# Side-chain chemistry of a minibinder against an epimerase/dehydratase domain

This site asks one binder to cover an oily helical surface while also meeting loops rich in polar backbone groups and charged side chains. The target is an NAD-dependent epimerase/dehydratase domain-containing protein from Lactobacillaceae, and the binder is a two-helix design of 63 residues.

Target: MTSKIILIGGNGYIGRSLTSAWAAIDPSAQFYVLSRSGHNQLEMPQIMNSAIDINDREAVSAEIPDQIDYIVDLVGRPEKDAATSIEVNDKPALLMKFLAETHHAKAMGFIGGRLGAKAFVNTKRTLIGQLQASSVPLAVVEPTLVYGADRQDSMTKMVPLLKIFGAVFPNMKPVKVETVVDELLTKLLQY

Starting binder: QEEMSPAEIRRFQRRMLRLLALYREAARRLRRGENRRRNRRRLREIQRAALEVLEEIFQYFRL

Backbone model:
Amino acid sequence: MTSKIILIGGNGYIGRSLTSAWAAIDPSAQFYVLSRSGHNQLEMPQIMNSAIDINDREAVSAEIPDQIDYIVDLVGRPEKDAATSIEVNDKPALLMKFLAETHHAKAMGFIGGRLGAKAFVNTKRTLIGQLQASSVPLAVVEPTLVYGADRQDSMTKMVPLLKIFGAVFPNMKPVKVETVVDELLTKLLQY
Amino acid sequence: QEEMSPAEIRRFQRRMLRLLALYREAARRLRRGENRRRNRRRLREIQRAALEVLEEIFQYFRL
């Protein structure tokens, strides 16, 4: 029938590429994009944007269908301040786990990380372990530095030199956003 | 919100170019058979320094 897909932080860089790639393979899919602002520069009839308070799980549950098919956590960034890291990394991941279990998702999706300070990498590893404890299957991708598509920040100016850097140091090679979202979709859709 | 300033971009670029030059020199000496143990150690040190630069750049990355 119609797939119902929840994207926590789906209005971000990776989230917009994931939404576009998913809509191309499933044109009937409905995307519930949850974010702090509720704003999304990607405009499509299949997208329902909601502003959420991550600390109010009942209010968040009311913004999405009683039964969902897939949910993906696309929120996160390296943070030196431990309290801020919990707000932007841990809470979105654990909200995803809660919603997946209570709304009977087929699978969860998560972006791990191989780059960043040890604290960030350890945070992601710990969260993967917590998510894996759920009865809902977990699809994980662990990209290096992601580039391409509509990225227009200061990282764009670094990409040419980062590609050269990655050619010399192969385990540090940046990865196209399309590759990341295609891998995540392949893993999710097997469920 | 937290973007690299033009000065920060130039500093990262200079650090990356320096590491590439150091890597190429150590690799060249190793190909010539010069001080094999020392140059292998130097390549590992340069690779670790390269990872540290990438980790610093990654602090500006958002999903």
């Amino acid at each position: 029938m119609t797939s119902k897909i929840i994207l926590i932080g789906g209005n971000g860089y990776i989230g917009r590429s994931l939404t576009s790639a998913w809509a191309a393979i499933d044109p009937s899919a409905q995307f519930y994009v949850l974010s702090r602002s509720g704003h999304n520069q990607l405009e499509m009839p299949q997208i329902m944007n909601s502003a959420i308070d991550i600390n109010d799980r009942e209010a968040v549950s009311a913004e999405i269908p009683d039964q969902i098919d897939y949910i993906v956590d696309l929120v996160g960034r390296p943070e030196k301040d431990a309290a801020t890291s919990i707000e932007v990394n841990d809470k979105p991941a654990l909200l995803m786990k809660f919603l997946a279990e209570t709304h009977h998702a087929k699978a969860m999706g998560f972006i791990g990380g191989r780059l960043g300070a040890k604290a960030f990498v350890n945070t992601k590893r710990t969260l993967i372990g917590q998510l894996q404890a759920s009865s809902v299957p977990l699809a994980v991708v662990e990209p290096t530095l992601v580039y391409g598509a509509d990225r227009q920040d200061s990282m764009t100016k670094m990409v040419p030199l980062l590609k050269i850097f990655g050619a010399v140091f192969p385990n540090m090679k940046p990865v196209k956003v399309e590759t990341v979202v295609d891998e995540l979709l392949t893993k999710l859709l097997q469920y | 919100q937290e973007e690299m300033s033009p000065a920060e971009i130039r500093r990262f670029q200079r650090r990356m170019l320096r590491l590439l030059a150091l890597y190429r020199e150590a690799a060249r000496r190793l190909r010539r058979g010069e001080n094999r143990r020392r140059n292998r150690r130097r390549l590992r040190e340069i690779q670790r320094a390269a990872l540290e630069v990438l980790e610093e750049i990654f602090q500006y990355f958002r999903l």

Structures and outcomes are computed, not measured: the score of a predicted interface decides each comparison. Every swap is made in the binder, and each variant is built on and compared with the running best.

## The hydrophobic face and terminal loops

Leu20Glu + Phe58Leu replaces a leucine lying against target Phe165 and Val168, and a ring touching target Pro78, Leu115 and Phe120. The variant is predicted to bind far more weakly. Glu20 reaches only target Ile164, and Leu58 loses Pro78 and Phe120. A charge on the oily surface is a likely cost, though neither swap is isolated.

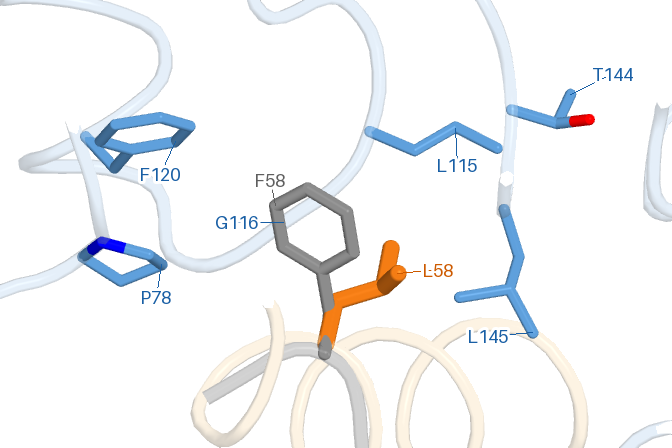
Phe58Leu near target Pro78, Leu115 and Phe120, with the old side chain gray, the new orange and target residues blue. Throughout, dashed lines are the polar contacts of just the one model drawn; some don't hold up in repeat predictions, and the text doesn't count them.

In Leu51Arg + Leu63Tyr, the outgoing leucines touch target Met172 and a pocket including target Ile14 and Ile111, respectively. The pair comes out ahead in the prediction and becomes the running best. Arg51 hydrogen-bonds to the target backbone at Arg114, and Tyr63 does so at Gly112 while reaching target Lys124. Either new bond may help.

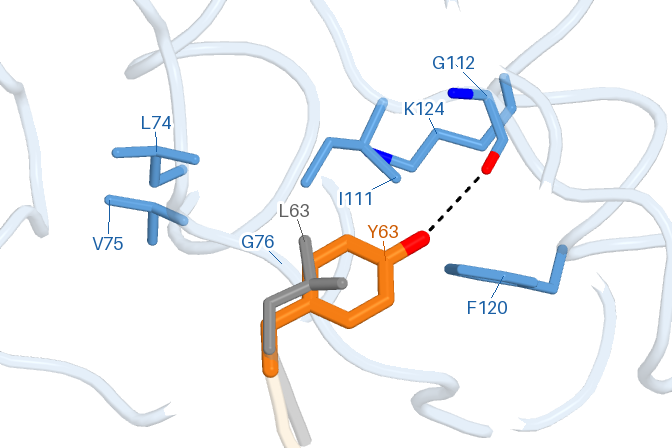
Leu63Tyr among target Ile111, Gly112 and Lys124.

Glu3Ala + Phe61Arg alters both terminal loops, where Glu3 hydrogen-bonds to target Ser154 and Phe61 meets target Leu145, Val146 and Arg151. It is inferior by the score. Arg61 bonds to the target's Leu115 backbone, apparently too little to offset the lost Ser154 bonds and ring contacts.

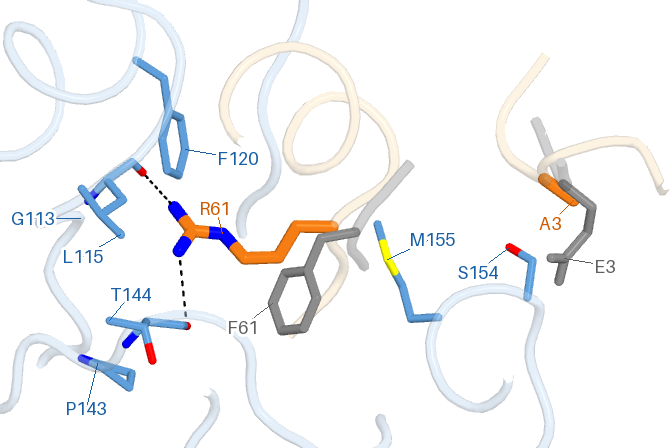
Phe61Arg and Glu3Ala with target Leu115, Phe120 and Ser154.

On the first helix, Ile9Trp + Tyr23Asn changes the partner of target Lys157 and the ring covering target Val168 and Phe169. Predicted binding is much weaker. The binder cannot be placed reliably, so no new contacts explain this; uncovering the nonpolar patch is one possibility.

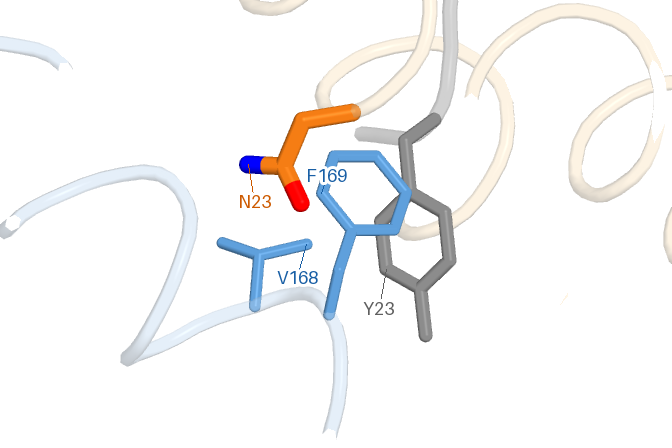
Tyr23Asn, overlaid on the earlier design's pose, beside target Val168 and Phe169.

## Along the paired helices

Ala50Gly + Glu55Arg removes a methyl group nestled among target Phe165, Phe169 and Met172, and reverses a charge beside target Gly116. The prediction puts it behind. Gly50 makes little contact, although Arg55 adds target Ala117. Glycine may leave a cavity and loosen the second helix.

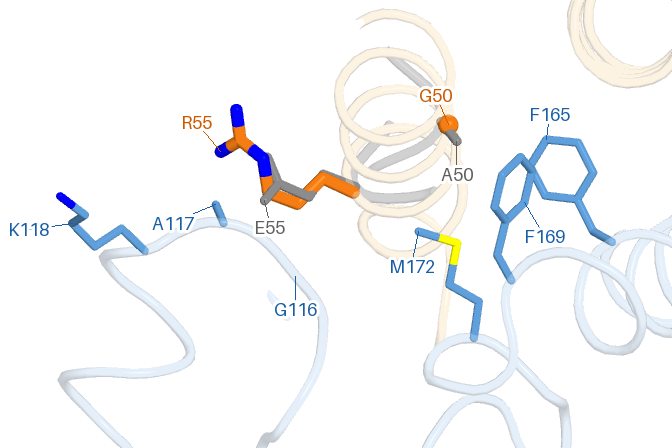
Ala50Gly and Glu55Arg with target Gly116, Phe165 and Met172.

Gln1Ser + Leu17Ile involves a terminus with no steady partner and a leucine against target Leu161. The score is essentially unchanged, and neither swap is kept. Ile17 still touches Leu161, as might be expected of so similar a side chain.

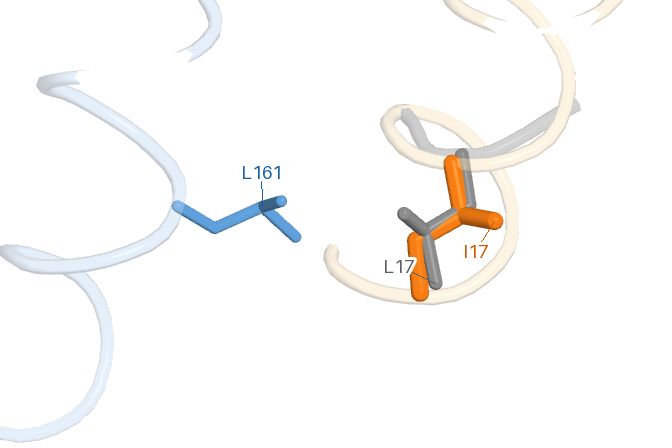
Leu17Ile beside target Leu161.

Phe12Trp + Leu17Arg replaces residues resting on target Met158 and Leu161, respectively. The variant is predicted to bind more weakly. Both contacts persist, while distant Tyr63 loses target Lys124, leaving no clear local explanation.

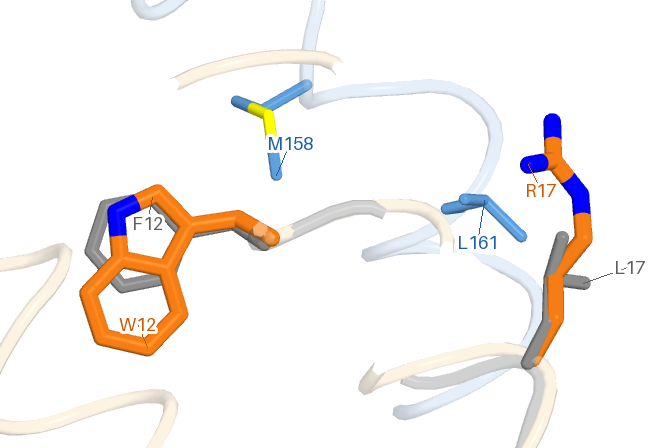
Leu17Arg and Phe12Trp with target Met158 and Leu161.

Tyr23Lys + Phe58Tyr changes the ring over target Val168 and Phe169 and the one beside target Pro78 and Phe120. It comes out level and is not carried forward. Those contacts survive, and Lys23 adds a bond to the Val168 backbone. Lysine's long carbon chain may stand in for the ring.

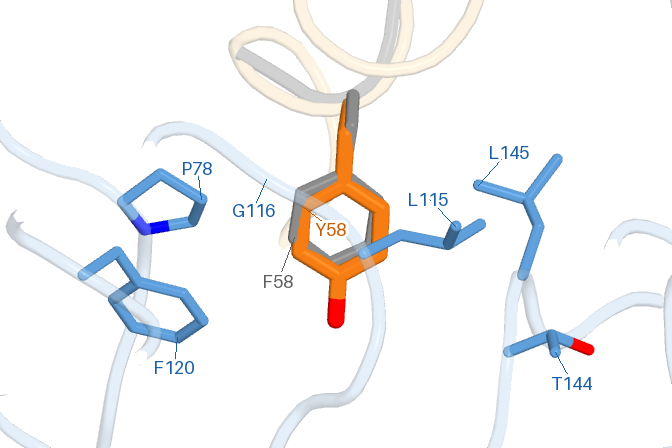
Phe58Tyr among target Pro78, Phe120 and Leu145.

Ile9Val + Tyr60Gly shortens one residue touching target Lys157 and another that grazes target Met155. By the score, the result is inferior. Val9 only brushes the target, and Gly60 has no steady partner. Reduced coverage or a more flexible second helix could be responsible.

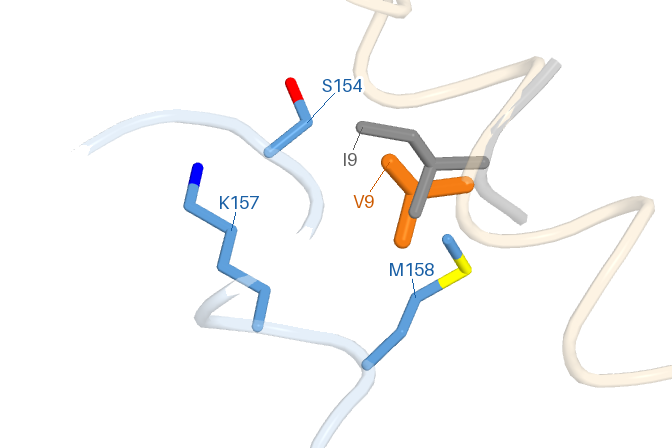
Ile9Val near target Ser154, Lys157 and Met158.

Ile9Trp + Arg51Tyr puts aromatics where isoleucine meets target Lys157 and arginine bonds to the target's Arg114 backbone. It falls behind in the prediction. Both interactions remain, and Trp9 reaches target Met158, but binder Phe12 and Gln13 lose that methionine. The bulky indole may displace its neighbours.

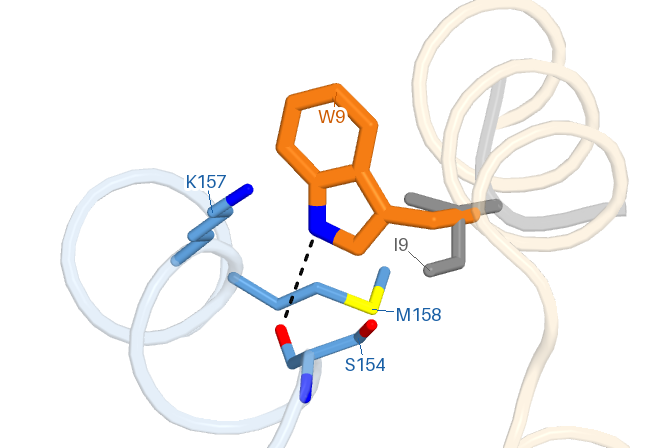
Ile9Trp near target Ser154, Lys157 and Met158.

## Around target Phe165 and the adjoining loops

Met16Val + Leu20Tyr changes two side chains that together cover the target helix from Met158 to Val168. The variant is far inferior by the score. Val16 loses target Met158 and Leu162, and Tyr20 merely skims target Phe165. Valine is plausibly too short, and tyrosine too rigid or bulky.

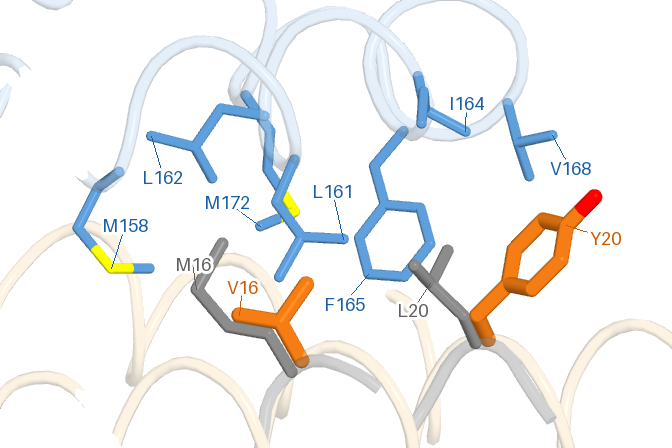
Met16Val and Leu20Tyr along target Met158, Leu162, Phe165 and Val168.

Tyr23Ile + Tyr63Asp replaces one ring on target Val168 and Phe169 and another among target Ile14, Ile111 and Lys124. This design comes out far behind in the prediction. Ile23 keeps its partners, whereas Asp63 bonds to the target backbone at Tyr13 and Ile14 but gives up the pocket contacts. A short, charged group probably fills that space poorly.

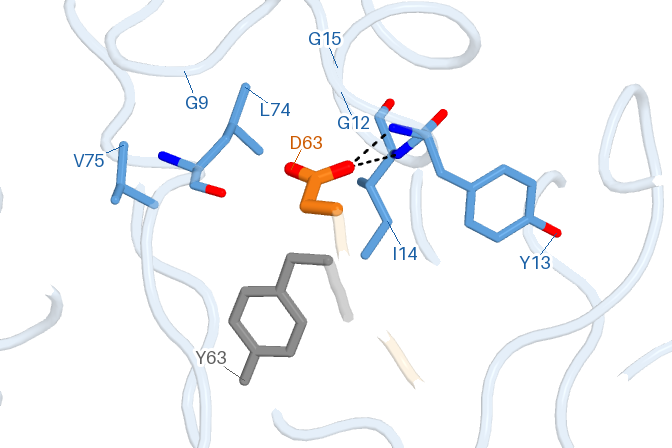
Tyr63Asp near target Gly12, Tyr13 and Ile14.

Leu19Phe + Glu55Leu alters residues touching target Phe165 and Gly116, respectively. Binding is predicted to be much weaker. Both partners remain, but binder Leu54 loses Phe165, and Tyr63 loses its backbone bond to target Ile14. The binder may shift, since local contacts do not explain so large a drop.

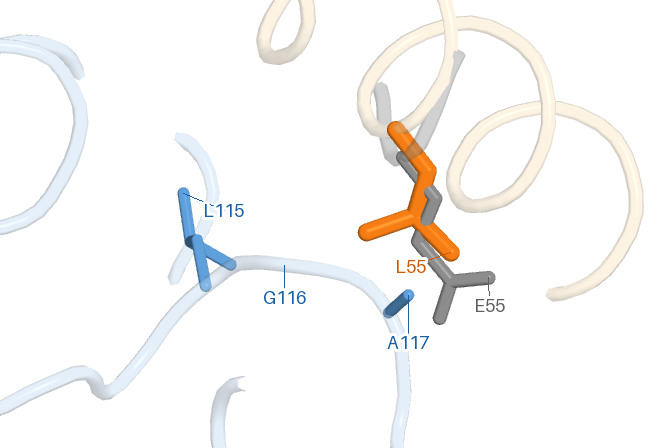
Glu55Leu beside target Leu115, Gly116 and Ala117.

In Leu20Met + Gln47Tyr, the old leucine lies on target Ile164, Phe165 and Val168, and the glutamine on target Phe169. The variant is predicted to bind more tightly, and both swaps are kept. Met20 holds the same partners, Tyr47 adds target Met172, and Arg51 gains a bond to the target's Gly116 backbone. A flexible chain and a broader ring may together improve the fit.

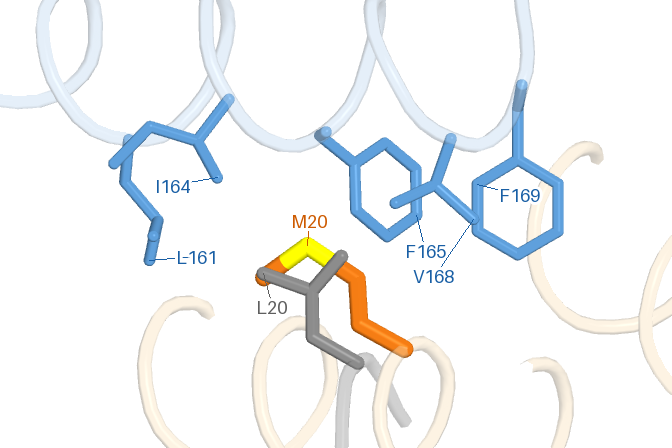
Leu20Met against target Ile164, Phe165 and Val168.

Met20Arg + Leu54Tyr replaces that methionine and a leucine between target Leu115, Phe165 and Met172. The prediction places it far behind. Arg20 retains only target Ile164. Tyr54 bonds to the target's Leu145 backbone but loses Phe165. As with glutamate, charge at position 20 seems ill suited to this surface.

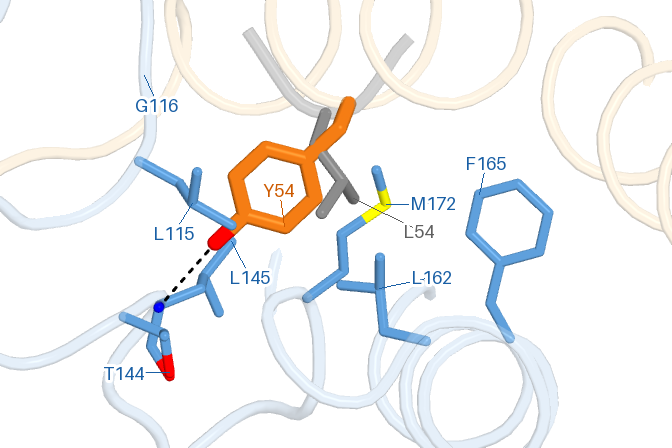
Leu54Tyr among target Leu115, Leu145, Phe165 and Met172.

## The second helix and its tail

Phe58Gly + Phe61Gln removes one ring from target Pro78, Leu115 and Phe120 and another from target Val146 and Arg151. The variant is superior by the score and becomes the running best. Gly58 makes scant contact, but Gln61 bonds to the Val146 backbone, Gln59 reaches target Ala117, and Tyr63 meets Pro78. Less bulk may let the tail settle differently.

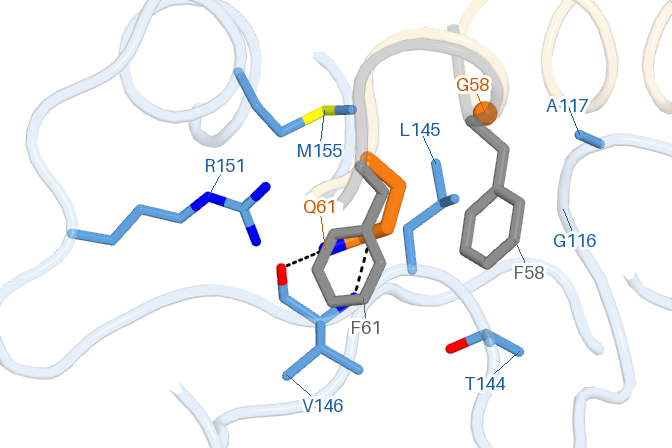
Phe61Gln and Phe58Gly with target Ala117, Val146 and Arg151.

Tyr47Phe + Ala50Ser removes the hydroxyl from a tyrosine bonded to the target's Pro170 backbone and adds one amid target Phe165, Phe169 and Met172. It is predicted to bind far more weakly. Phe47 keeps only Phe169, while Ser50 retains alanine's neighbours. The lost bond and a buried polar group may both contribute.

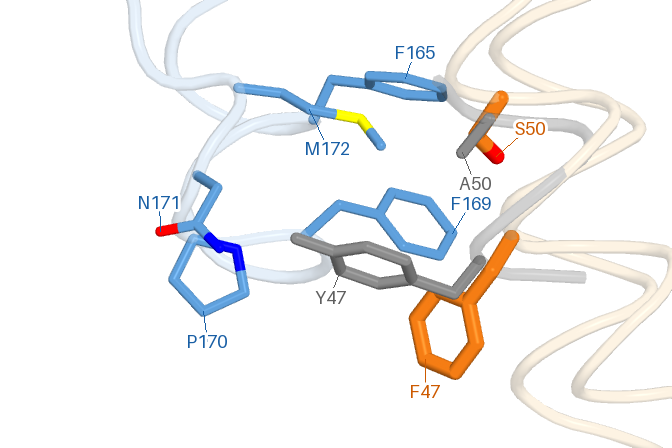
Ala50Ser and Tyr47Phe with target Phe169, Pro170 and Met172.

Gln1Trp + Gln59Trp replaces glutamines that graze target Arg77 and touch target Ala117, respectively. Predicted binding stays about the same, so the running best stands. Trp1 hardly engages, while Trp59 spreads onto target Pro78, Glu79, Lys80 and Ala119. Wider contact here apparently brings no net benefit.

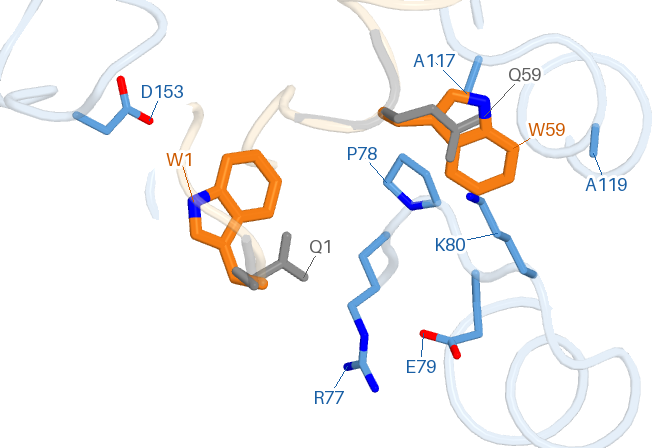
Gln59Trp and Gln1Trp with target Pro78, Lys80, Ala117 and Asp153.

## The whole interface

The best design carries Leu20Met + Gln47Tyr + Leu51Arg + Phe58Gly + Phe61Gln + Leu63Tyr. It is predicted to bind far more tightly than the start, with a confidently modelled interface.

Final binder: QEEMSPAEIRRFQRRMLRLMALYREAARRLRRGENRRRNRRRLREIYRAAREVLEEIGQYQRY

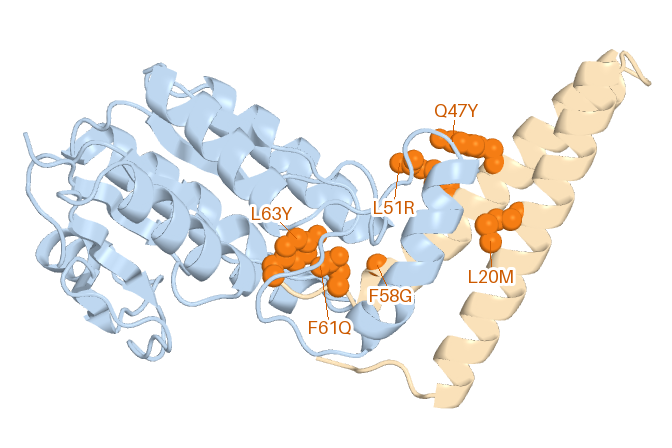
The final complex, with the target pale blue, the binder pale orange and side chains that differ from the start as orange spheres.

The predictions favor nonpolar cover for the target surface from Met158 to Met172: flexible methionines at binder positions 16 and 20, leucines at 19 and 54, a small alanine at 50, and a ring or long carbon chain at 23. Around this core they favor hydrogen bonds to the target backbone from Glu3, Tyr47, Arg51 and Gln61, and an aromatic residue at 63 whose own backbone pairs with target Tyr13 and Ile14. Position 58 needs no ring when Gln61 is present.

Because the swaps come in pairs, individual preferences remain inferences. The predictions argue against charge at 20, aspartate at 63, shortening at 16, glycine or serine at 50, and losing the hydroxyl at 47. They also give no support for adding aromatic bulk at 9, 19, 20 or 54.